# A nanobody against a bacterial ArsR-type protein

An arginine, with its long stem and positively charged tip, stood out from a helix at the site we will examine. It belonged to our target, a bacterial HTH ArsR-type domain-containing protein, and the binder facing it was a nanobody of 122 residues. All structures and effects on binding here were computed, and none was tested experimentally.

Target sequence: MQARATGPTIDDVFHALGDPTRRAIVERLSQRPESMSDLAAPFDMSLAAVGQHVQVLERSGLVRTEKIGRTRTCEINPLGMALARQWLEARRRLWETRFDRLADFLGENEDGAD

Starting nanobody: QVQLVESGGGSVQPGESLRLSCQASGRISDFSFMAWYRQAPGKQRELVARIYSDGDTSYGDSAWGRFTISRDNTRNTVYLQMTSLNVEDTAVYYCNGIQIYGNRIADFDEYWGRGTQVTVSS

Computed backbone of the complex, before any changes:
Amino acid sequence: MQARATGPTIDDVFHALGDPTRRAIVERLSQRPESMSDLAAPFDMSLAAVGQHVQVLERSGLVRTEKIGRTRTCEINPLGMALARQWLEARRRLWETRFDRLADFLGENEDGAD
Amino acid sequence: QVQLVESGGGSVQPGESLRLSCQASGRISDFSFMAWYRQAPGKQRELVARIYSDGDTSYGDSAWGRFTISRDNTRNTVYLQMTSLNVEDTAVYYCNGIQIYGNRIADFDEYWGRGTQVTVSS
Repeated sequence: MQARATGPTIDDVFHALGDPTRRAIVERLSQRPESMSDLAAPFDMSLAAVGQHVQVLERSGLVRTEKIGRTRTCEINPLGMALARQWLEARRRLWETRFDRLADFLGENEDGAD
Repeated sequence: QVQLVESGGGSVQPGESLRLSCQASGRISDFSFMAWYRQAPGKQRELVARIYSDGDTSYGDSAWGRFTISRDNTRNTVYLQMTSLNVEDTAVYYCNGIQIYGNRIADFDEYWGRGTQVTVSS
């Protein structure tokens, strides 16, 4: 099995975002980096359970952690965020192009059935 | 190969404003995100602000509420508007750009400018 030999993919990113707790963690870290303990404080779950979610996010490339002294700091990994954002933006542009072509067709034919 | 060139640095007094510019030799719409970093003497380089290809932004702790990142795709330029400057903002400011070219996190090119000096002193 050679999956993940070159690191996480867009599939890993979207899989990690498929959980409401992990989405909440990402929303918090999008505002600023936080220590693991500060990040865990507002969740109704153990530090270990929040740590497991952070680990999934880290493996996906959405979050980075770094040990600074005795503290583990979590922050958004912009590469993982950008990968997901680029994919979604490309889909949005595709649909805008399709709507523009439909509008041109309808206007060009002047059929009034807009 | 894209080149990034910063400008707009200089010496100012506390409380004043500056606008930094980062001009790219290629299209900035090809970048997945662009960012400003800074490095003060004797300190590690730190994130100031980031702007993603969809226009969304994020800020480092030192910049929150005082600095604004923006871009102009037609001029291929990213800006950093700095207000309420204080002596702790004295640093070399670097423009950074990331271009992701595949479906994997590791598939990216990274570009750095040479930096522009900002000095805040009374």

Numbering ran sequentially along each chain, without an antibody scheme. The nanobody's CDR2 loop faced that arginine, target R85, while CDR1 lay along the same helix and CDR3 reached toward the target's N-terminal stretch. Each trial made one replacement in the working design, the best nanobody up to that point.

## The three binding loops

We began in CDR3 with N103Q, and predicted binding was essentially unaffected. Glutamine, like asparagine, packed against target I10 and kept a backbone-to-backbone hydrogen bond with it, which needs no particular side chain. Binder R104 lost its hydrogen bond to target T6 at no apparent cost.

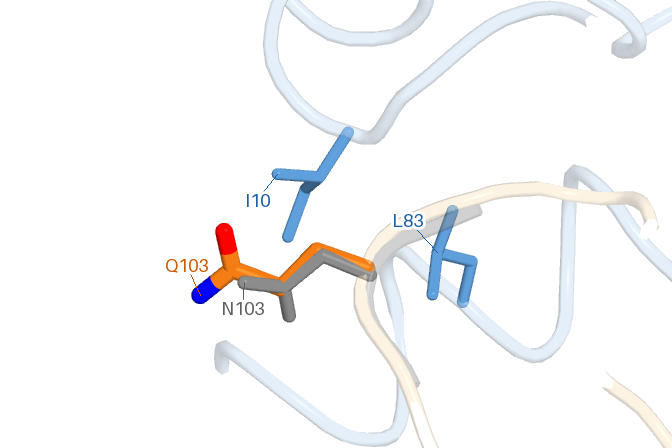
N103Q is shown near target I10 and L83, with the old side chain gray, the new one orange and target residues blue. Only one of the repeated predictions is pictured each time, with dashes for its possible hydrogen bonds; the text goes by what most predictions agree on, which may be fewer bonds.

When S32Q was modeled in CDR1, the complex was greatly destabilized. Serine had hydrogen-bonded to target Q86, whereas glutamine only rested against it. Contacts rearranged elsewhere, with gains that included a salt bridge, but binder I100 let go of target L79 and binder N103 stopped packing on target I10. The longer side chain may have crowded the helix.

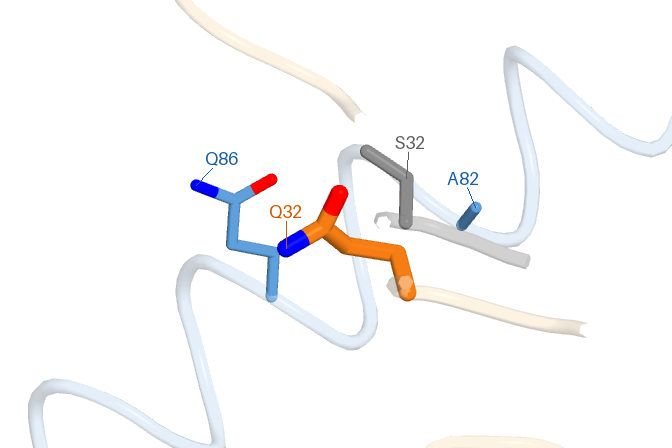
S32Q is shown beside target A82 and Q86.

Next came Y52E in CDR2, and the predicted verdict was a severely impaired binder. The tyrosine had spread across target P78, M81, A82 and R85. Glutamate touched only R85 and formed no salt bridge, despite the opposite charges. This largely nonpolar patch appeared to need a broad ring to cover it.

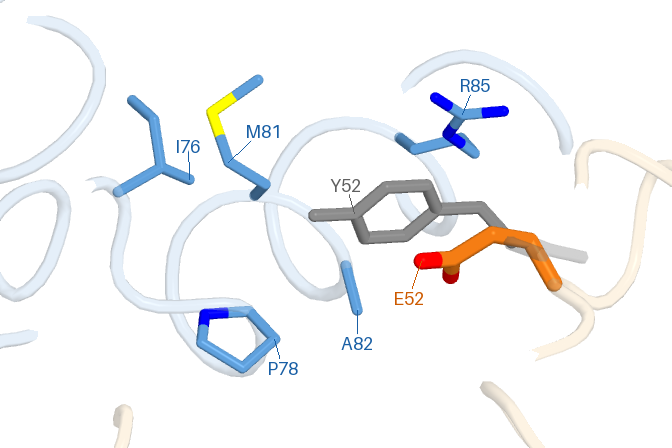
Y52E is shown with target P78, M81, A82 and R85.

Back in CDR3, I105V had no real effect on predicted binding. Valine kept the backbone hydrogen bond to target P8 and the packing on P8 and L79. Being shorter, it no longer reached target G80 or L83, contacts that seemed dispensable.

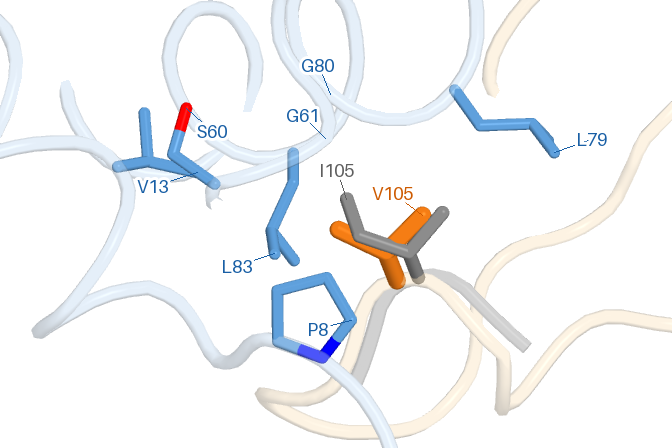
I105V is shown with target P8, L79, G80 and L83.

In the I105R variant, the computed hold on the target was about as strong as in the working design. The pose shifted, however. Arginine left the isoleucine's nonpolar site for target T6 and T9, and the backbone bonds to target P8 and I10 disappeared. New contacts, including a hydrogen bond from binder Y37 to target R64, may have compensated. The starting nanobody remained our working design.

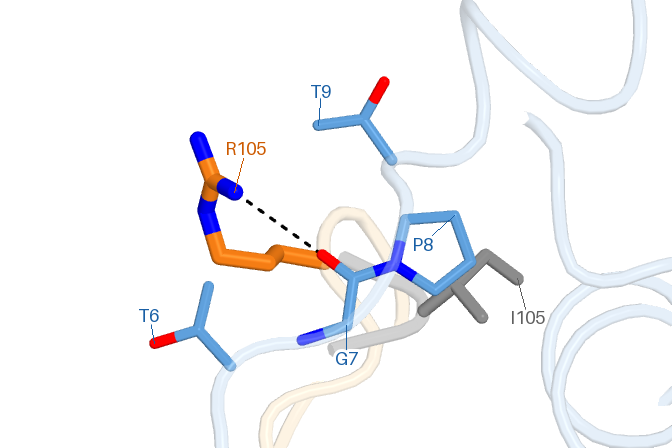
I105R is shown near target T6, G7, P8 and T9, with the old binder laid onto the new pose.

## Facing target Q86 and R85

With S32G, predicted binding improved. Glycine gave up the serine's hydrogen bond and only grazed target A82 and Q86. Meanwhile, binder D54 gained packing on target E89, and binder I100 lost it on target L79. Removing the side chain plausibly let the loop settle against the helix, which would also fit the glutamine result. We carried S32G forward.

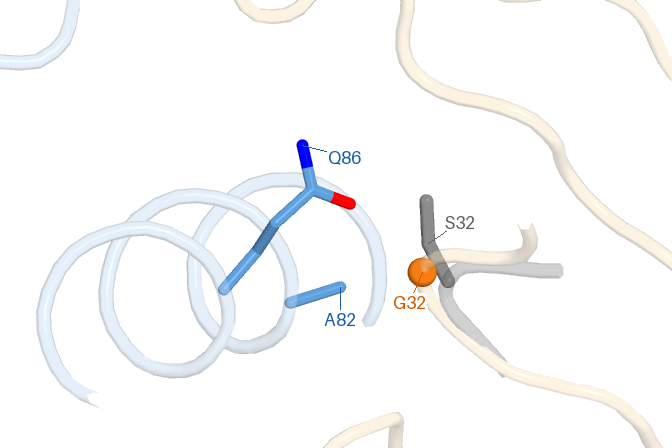
S32G is shown beside target A82 and Q86.

When D56F was modeled on that background, the complex was further stabilized. Aspartate had both packed on target R85 and formed a salt bridge with it, and phenylalanine kept only the packing. An aromatic ring can lie along an arginine, and with binder D54 already supplying a negative charge, that may have been worth more than another acid. The working design now carried S32G + D56F.

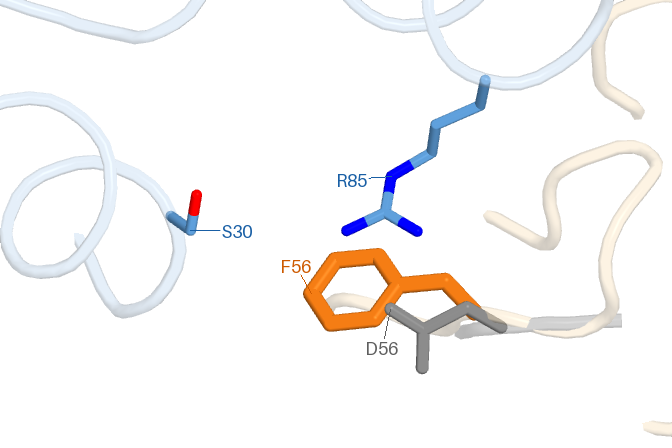
D56F is shown with target R85 and S30.

## CDR3 beside the helix

For Y101L, the models returned an equivalent binder. Neither tyrosine nor leucine made lasting contact with the target. Neighboring I100 lost its packing on target L83 and a backbone hydrogen bond to target Q86 that it made in the working design, without an evident penalty.

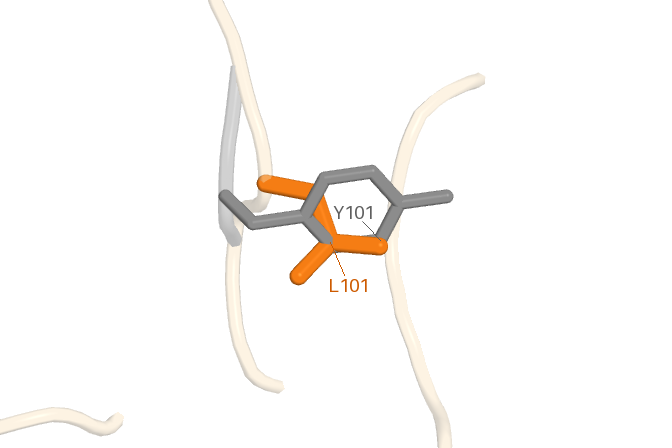
Y101L is shown with no target residue close enough to draw.

I100L likewise proved neutral in the predictions. Leucine covered target A82 and L83 as isoleucine had, suggesting that either greasy shape suited this patch. The backbone bond to target Q86 went, and binder R104 picked up target A5. We kept the isoleucine.

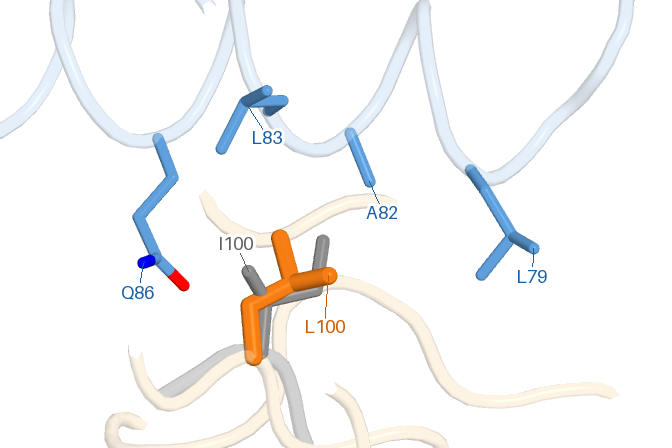
I100L is shown with target L79, A82, L83 and Q86.

## CDR2 and the backbone contacts of CDR3

In the D54N variant, predicted binding was weaker than in the working design. Aspartate had packed on target R85 and E89 and formed a salt bridge with R85. Asparagine, similar in size but uncharged, held no stable contact, and the nanobody adopted a different pose. That pointed to the charge as an anchor.

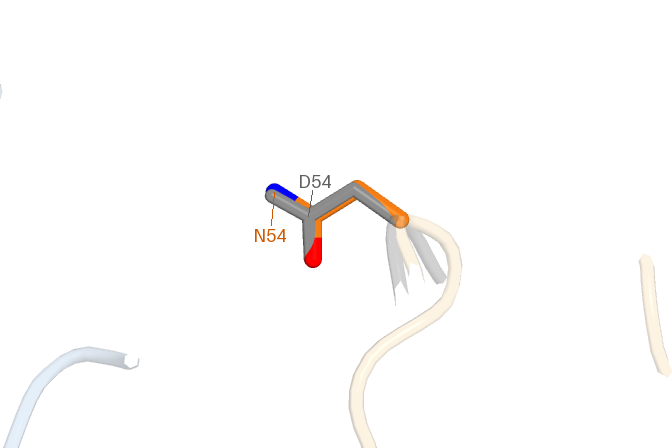
D54N is shown with the old binder laid onto the new pose and no target residue near enough to draw.

With D54G, predicted binding suffered heavily. Glycine lost both the salt bridge and the packing, and the pose shifted. Both replacements supported the inference that target R85 needed an acidic partner here, especially with binder position 56 no longer offering one.

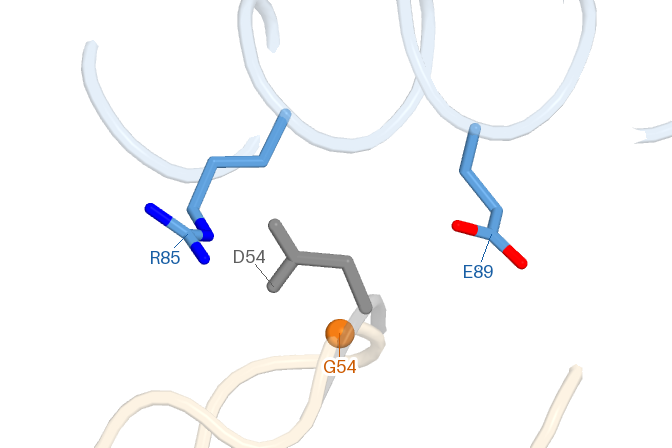
D54G is shown with target R85 and E89.

When I105V was modeled again, now alongside S32G + D56F, the complex was about as stable as before. Valine retained the backbone bond to target P8 and the packing on P8, L79 and G80, but lost target G61. Binder I100 also dropped its bond to target Q86. Once more, the smaller side chain seemed sufficient.

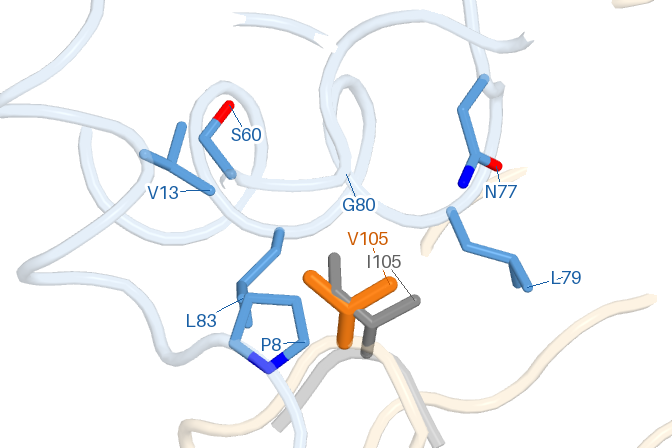
The repeated I105V is shown with target P8, L79, G80 and L83.

For S53R, the predicted verdict was a badly impaired binder. Serine had only brushed target R85, Q86 and E89. Arginine packed on Q86, while neighboring D54 lost its contact with E89. A bulky, positive side chain so near target R85 may have disturbed the fit of the loop.

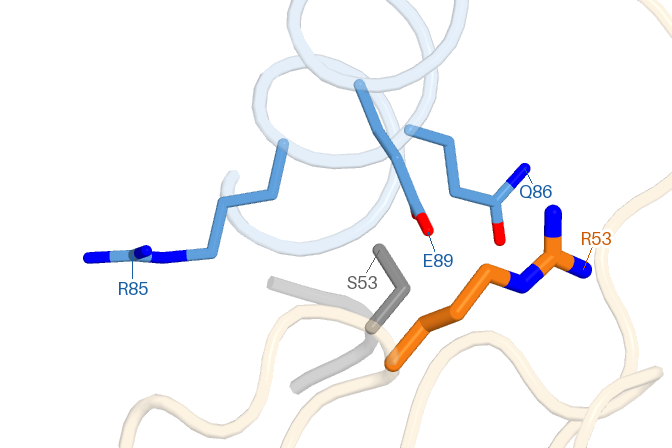
S53R is shown with target R85, Q86 and E89.

## The rim and the helical face

Y59F made no appreciable difference to modeled binding. Binder position 59 had no consistent target contact with or without the hydroxyl. Binder F56 gained packing on target S30, but that brought no clear benefit.

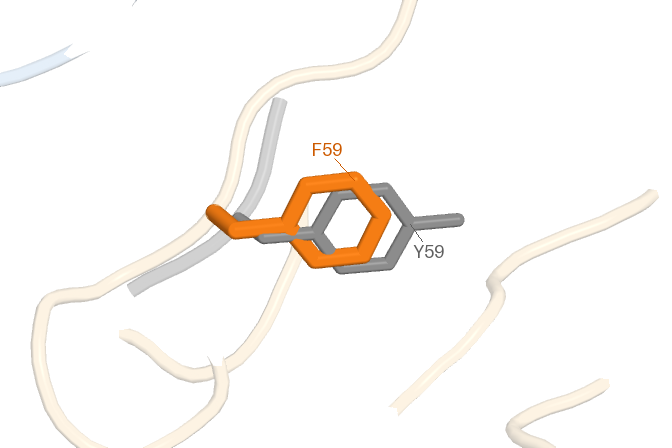
Y59F is shown with no target residue within drawing range.

In the G32N variant, the computed attachment was far weaker than in the working design. Where glycine had hardly touched the helix, asparagine hydrogen-bonded to target Q86, while binder I100 lost its backbone bond to that residue. Other variants had lost that bond harmlessly, so crowding seemed the likelier cause. Across everything tried at position 32, smaller was better.

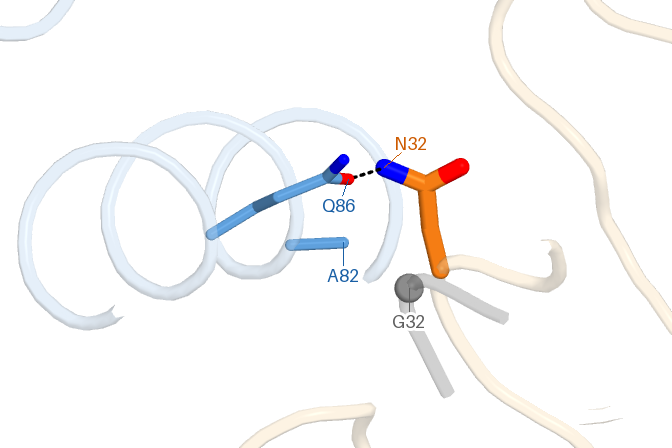
G32N is shown beside target A82 and Q86.

As for S53G, predicted binding was unaffected. Glycine traded the serine's faint contacts for an equally faint one with target R93. Set beside the arginine result, this suggested that position 53 mainly had to stay out of the way.

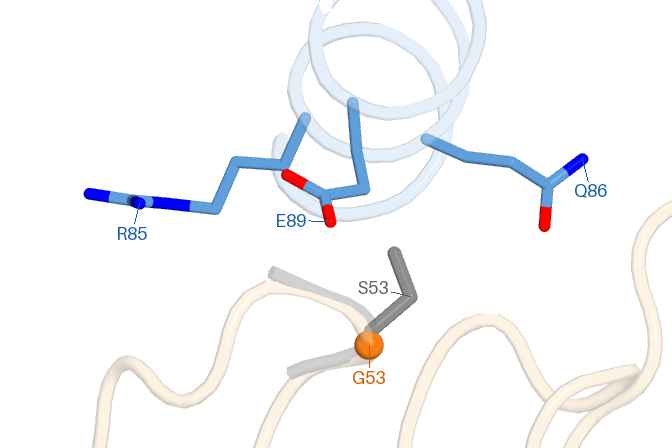
S53G is shown with target R85, Q86 and E89.

When Y59M was modeled, the stability of the complex hardly changed. Methionine, like tyrosine, made no persistent contact with the target, so the ring seemed as dispensable for binding as its hydroxyl.

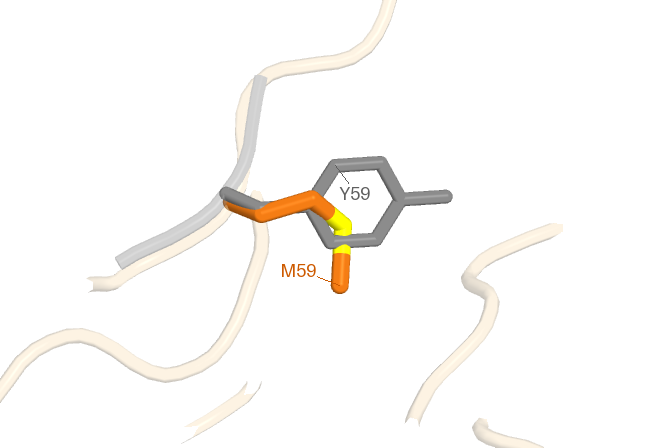
Y59M is shown with no target residue nearby to draw.

F108Y, in CDR3, gave a binder predicted to be equivalent. Both rings packed on target L79, and the added hydroxyl found no hydrogen-bond partner on the target. Binder F56 again picked up target S30, and the working design stayed as it was.

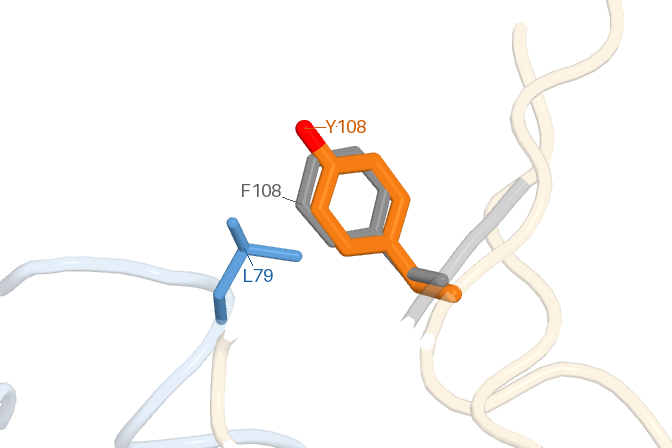
F108Y is shown against target L79.

R50Y, in CDR2, was strongly unfavorable in the predictions. Arginine had packed on target P78, but with tyrosine the nanobody could not be placed on the target with any confidence. There were therefore no reliable new contacts to explain the loss.

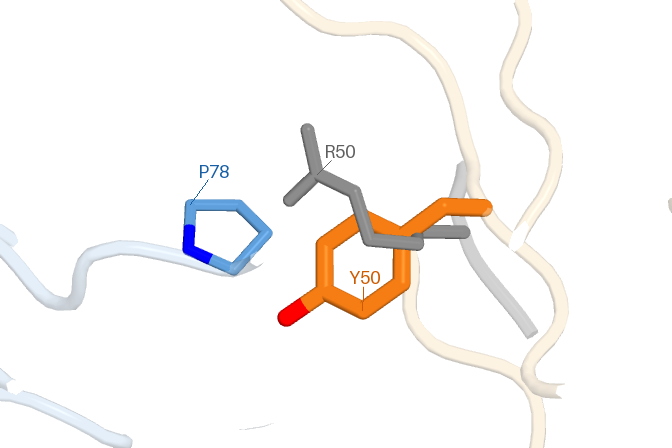
R50Y is shown with target P78.

## What this target asked of a binder

The best design overall carried S32G + D56F. Its predicted binding was far better than that of the starting nanobody, and its interface was modeled with confidence.

Final nanobody: QVQLVESGGGSVQPGESLRLSCQASGRISDFGFMAWYRQAPGKQRELVARIYSDGFTSYGDSAWGRFTISRDNTRNTVYLQMTSLNVEDTAVYYCNGIQIYGNRIADFDEYWGRGTQVTVSS

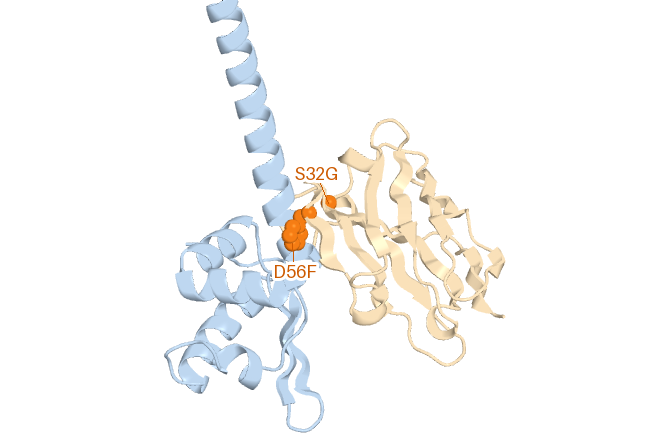
The whole final complex is shown with the target pale blue, the binder pale orange and the side chains that differ from the start as orange spheres.

The predictions favored surrounding target R85 with an acid at binder position 54 and aromatic rings at 52 and 56, with Y52 also covering target M81 and A82. They favored glycine at binder position 32, a small residue at 53, and keeping R50 against target P78. Binder F33 covered target P78, L79 and A82, though it was never varied.

In CDR3, branched nonpolar side chains suited positions 100 and 105, and either phenylalanine or tyrosine suited 108. Positions 103 and 105 held target I10 and P8 through the backbone and tolerated conservative changes, while 59 and 101 lay outside the contact surface. The things to avoid, according to the models, were bulk at 32 or 53, loss of the charge at 54, an acid in place of the ring at 52, and tyrosine at 50.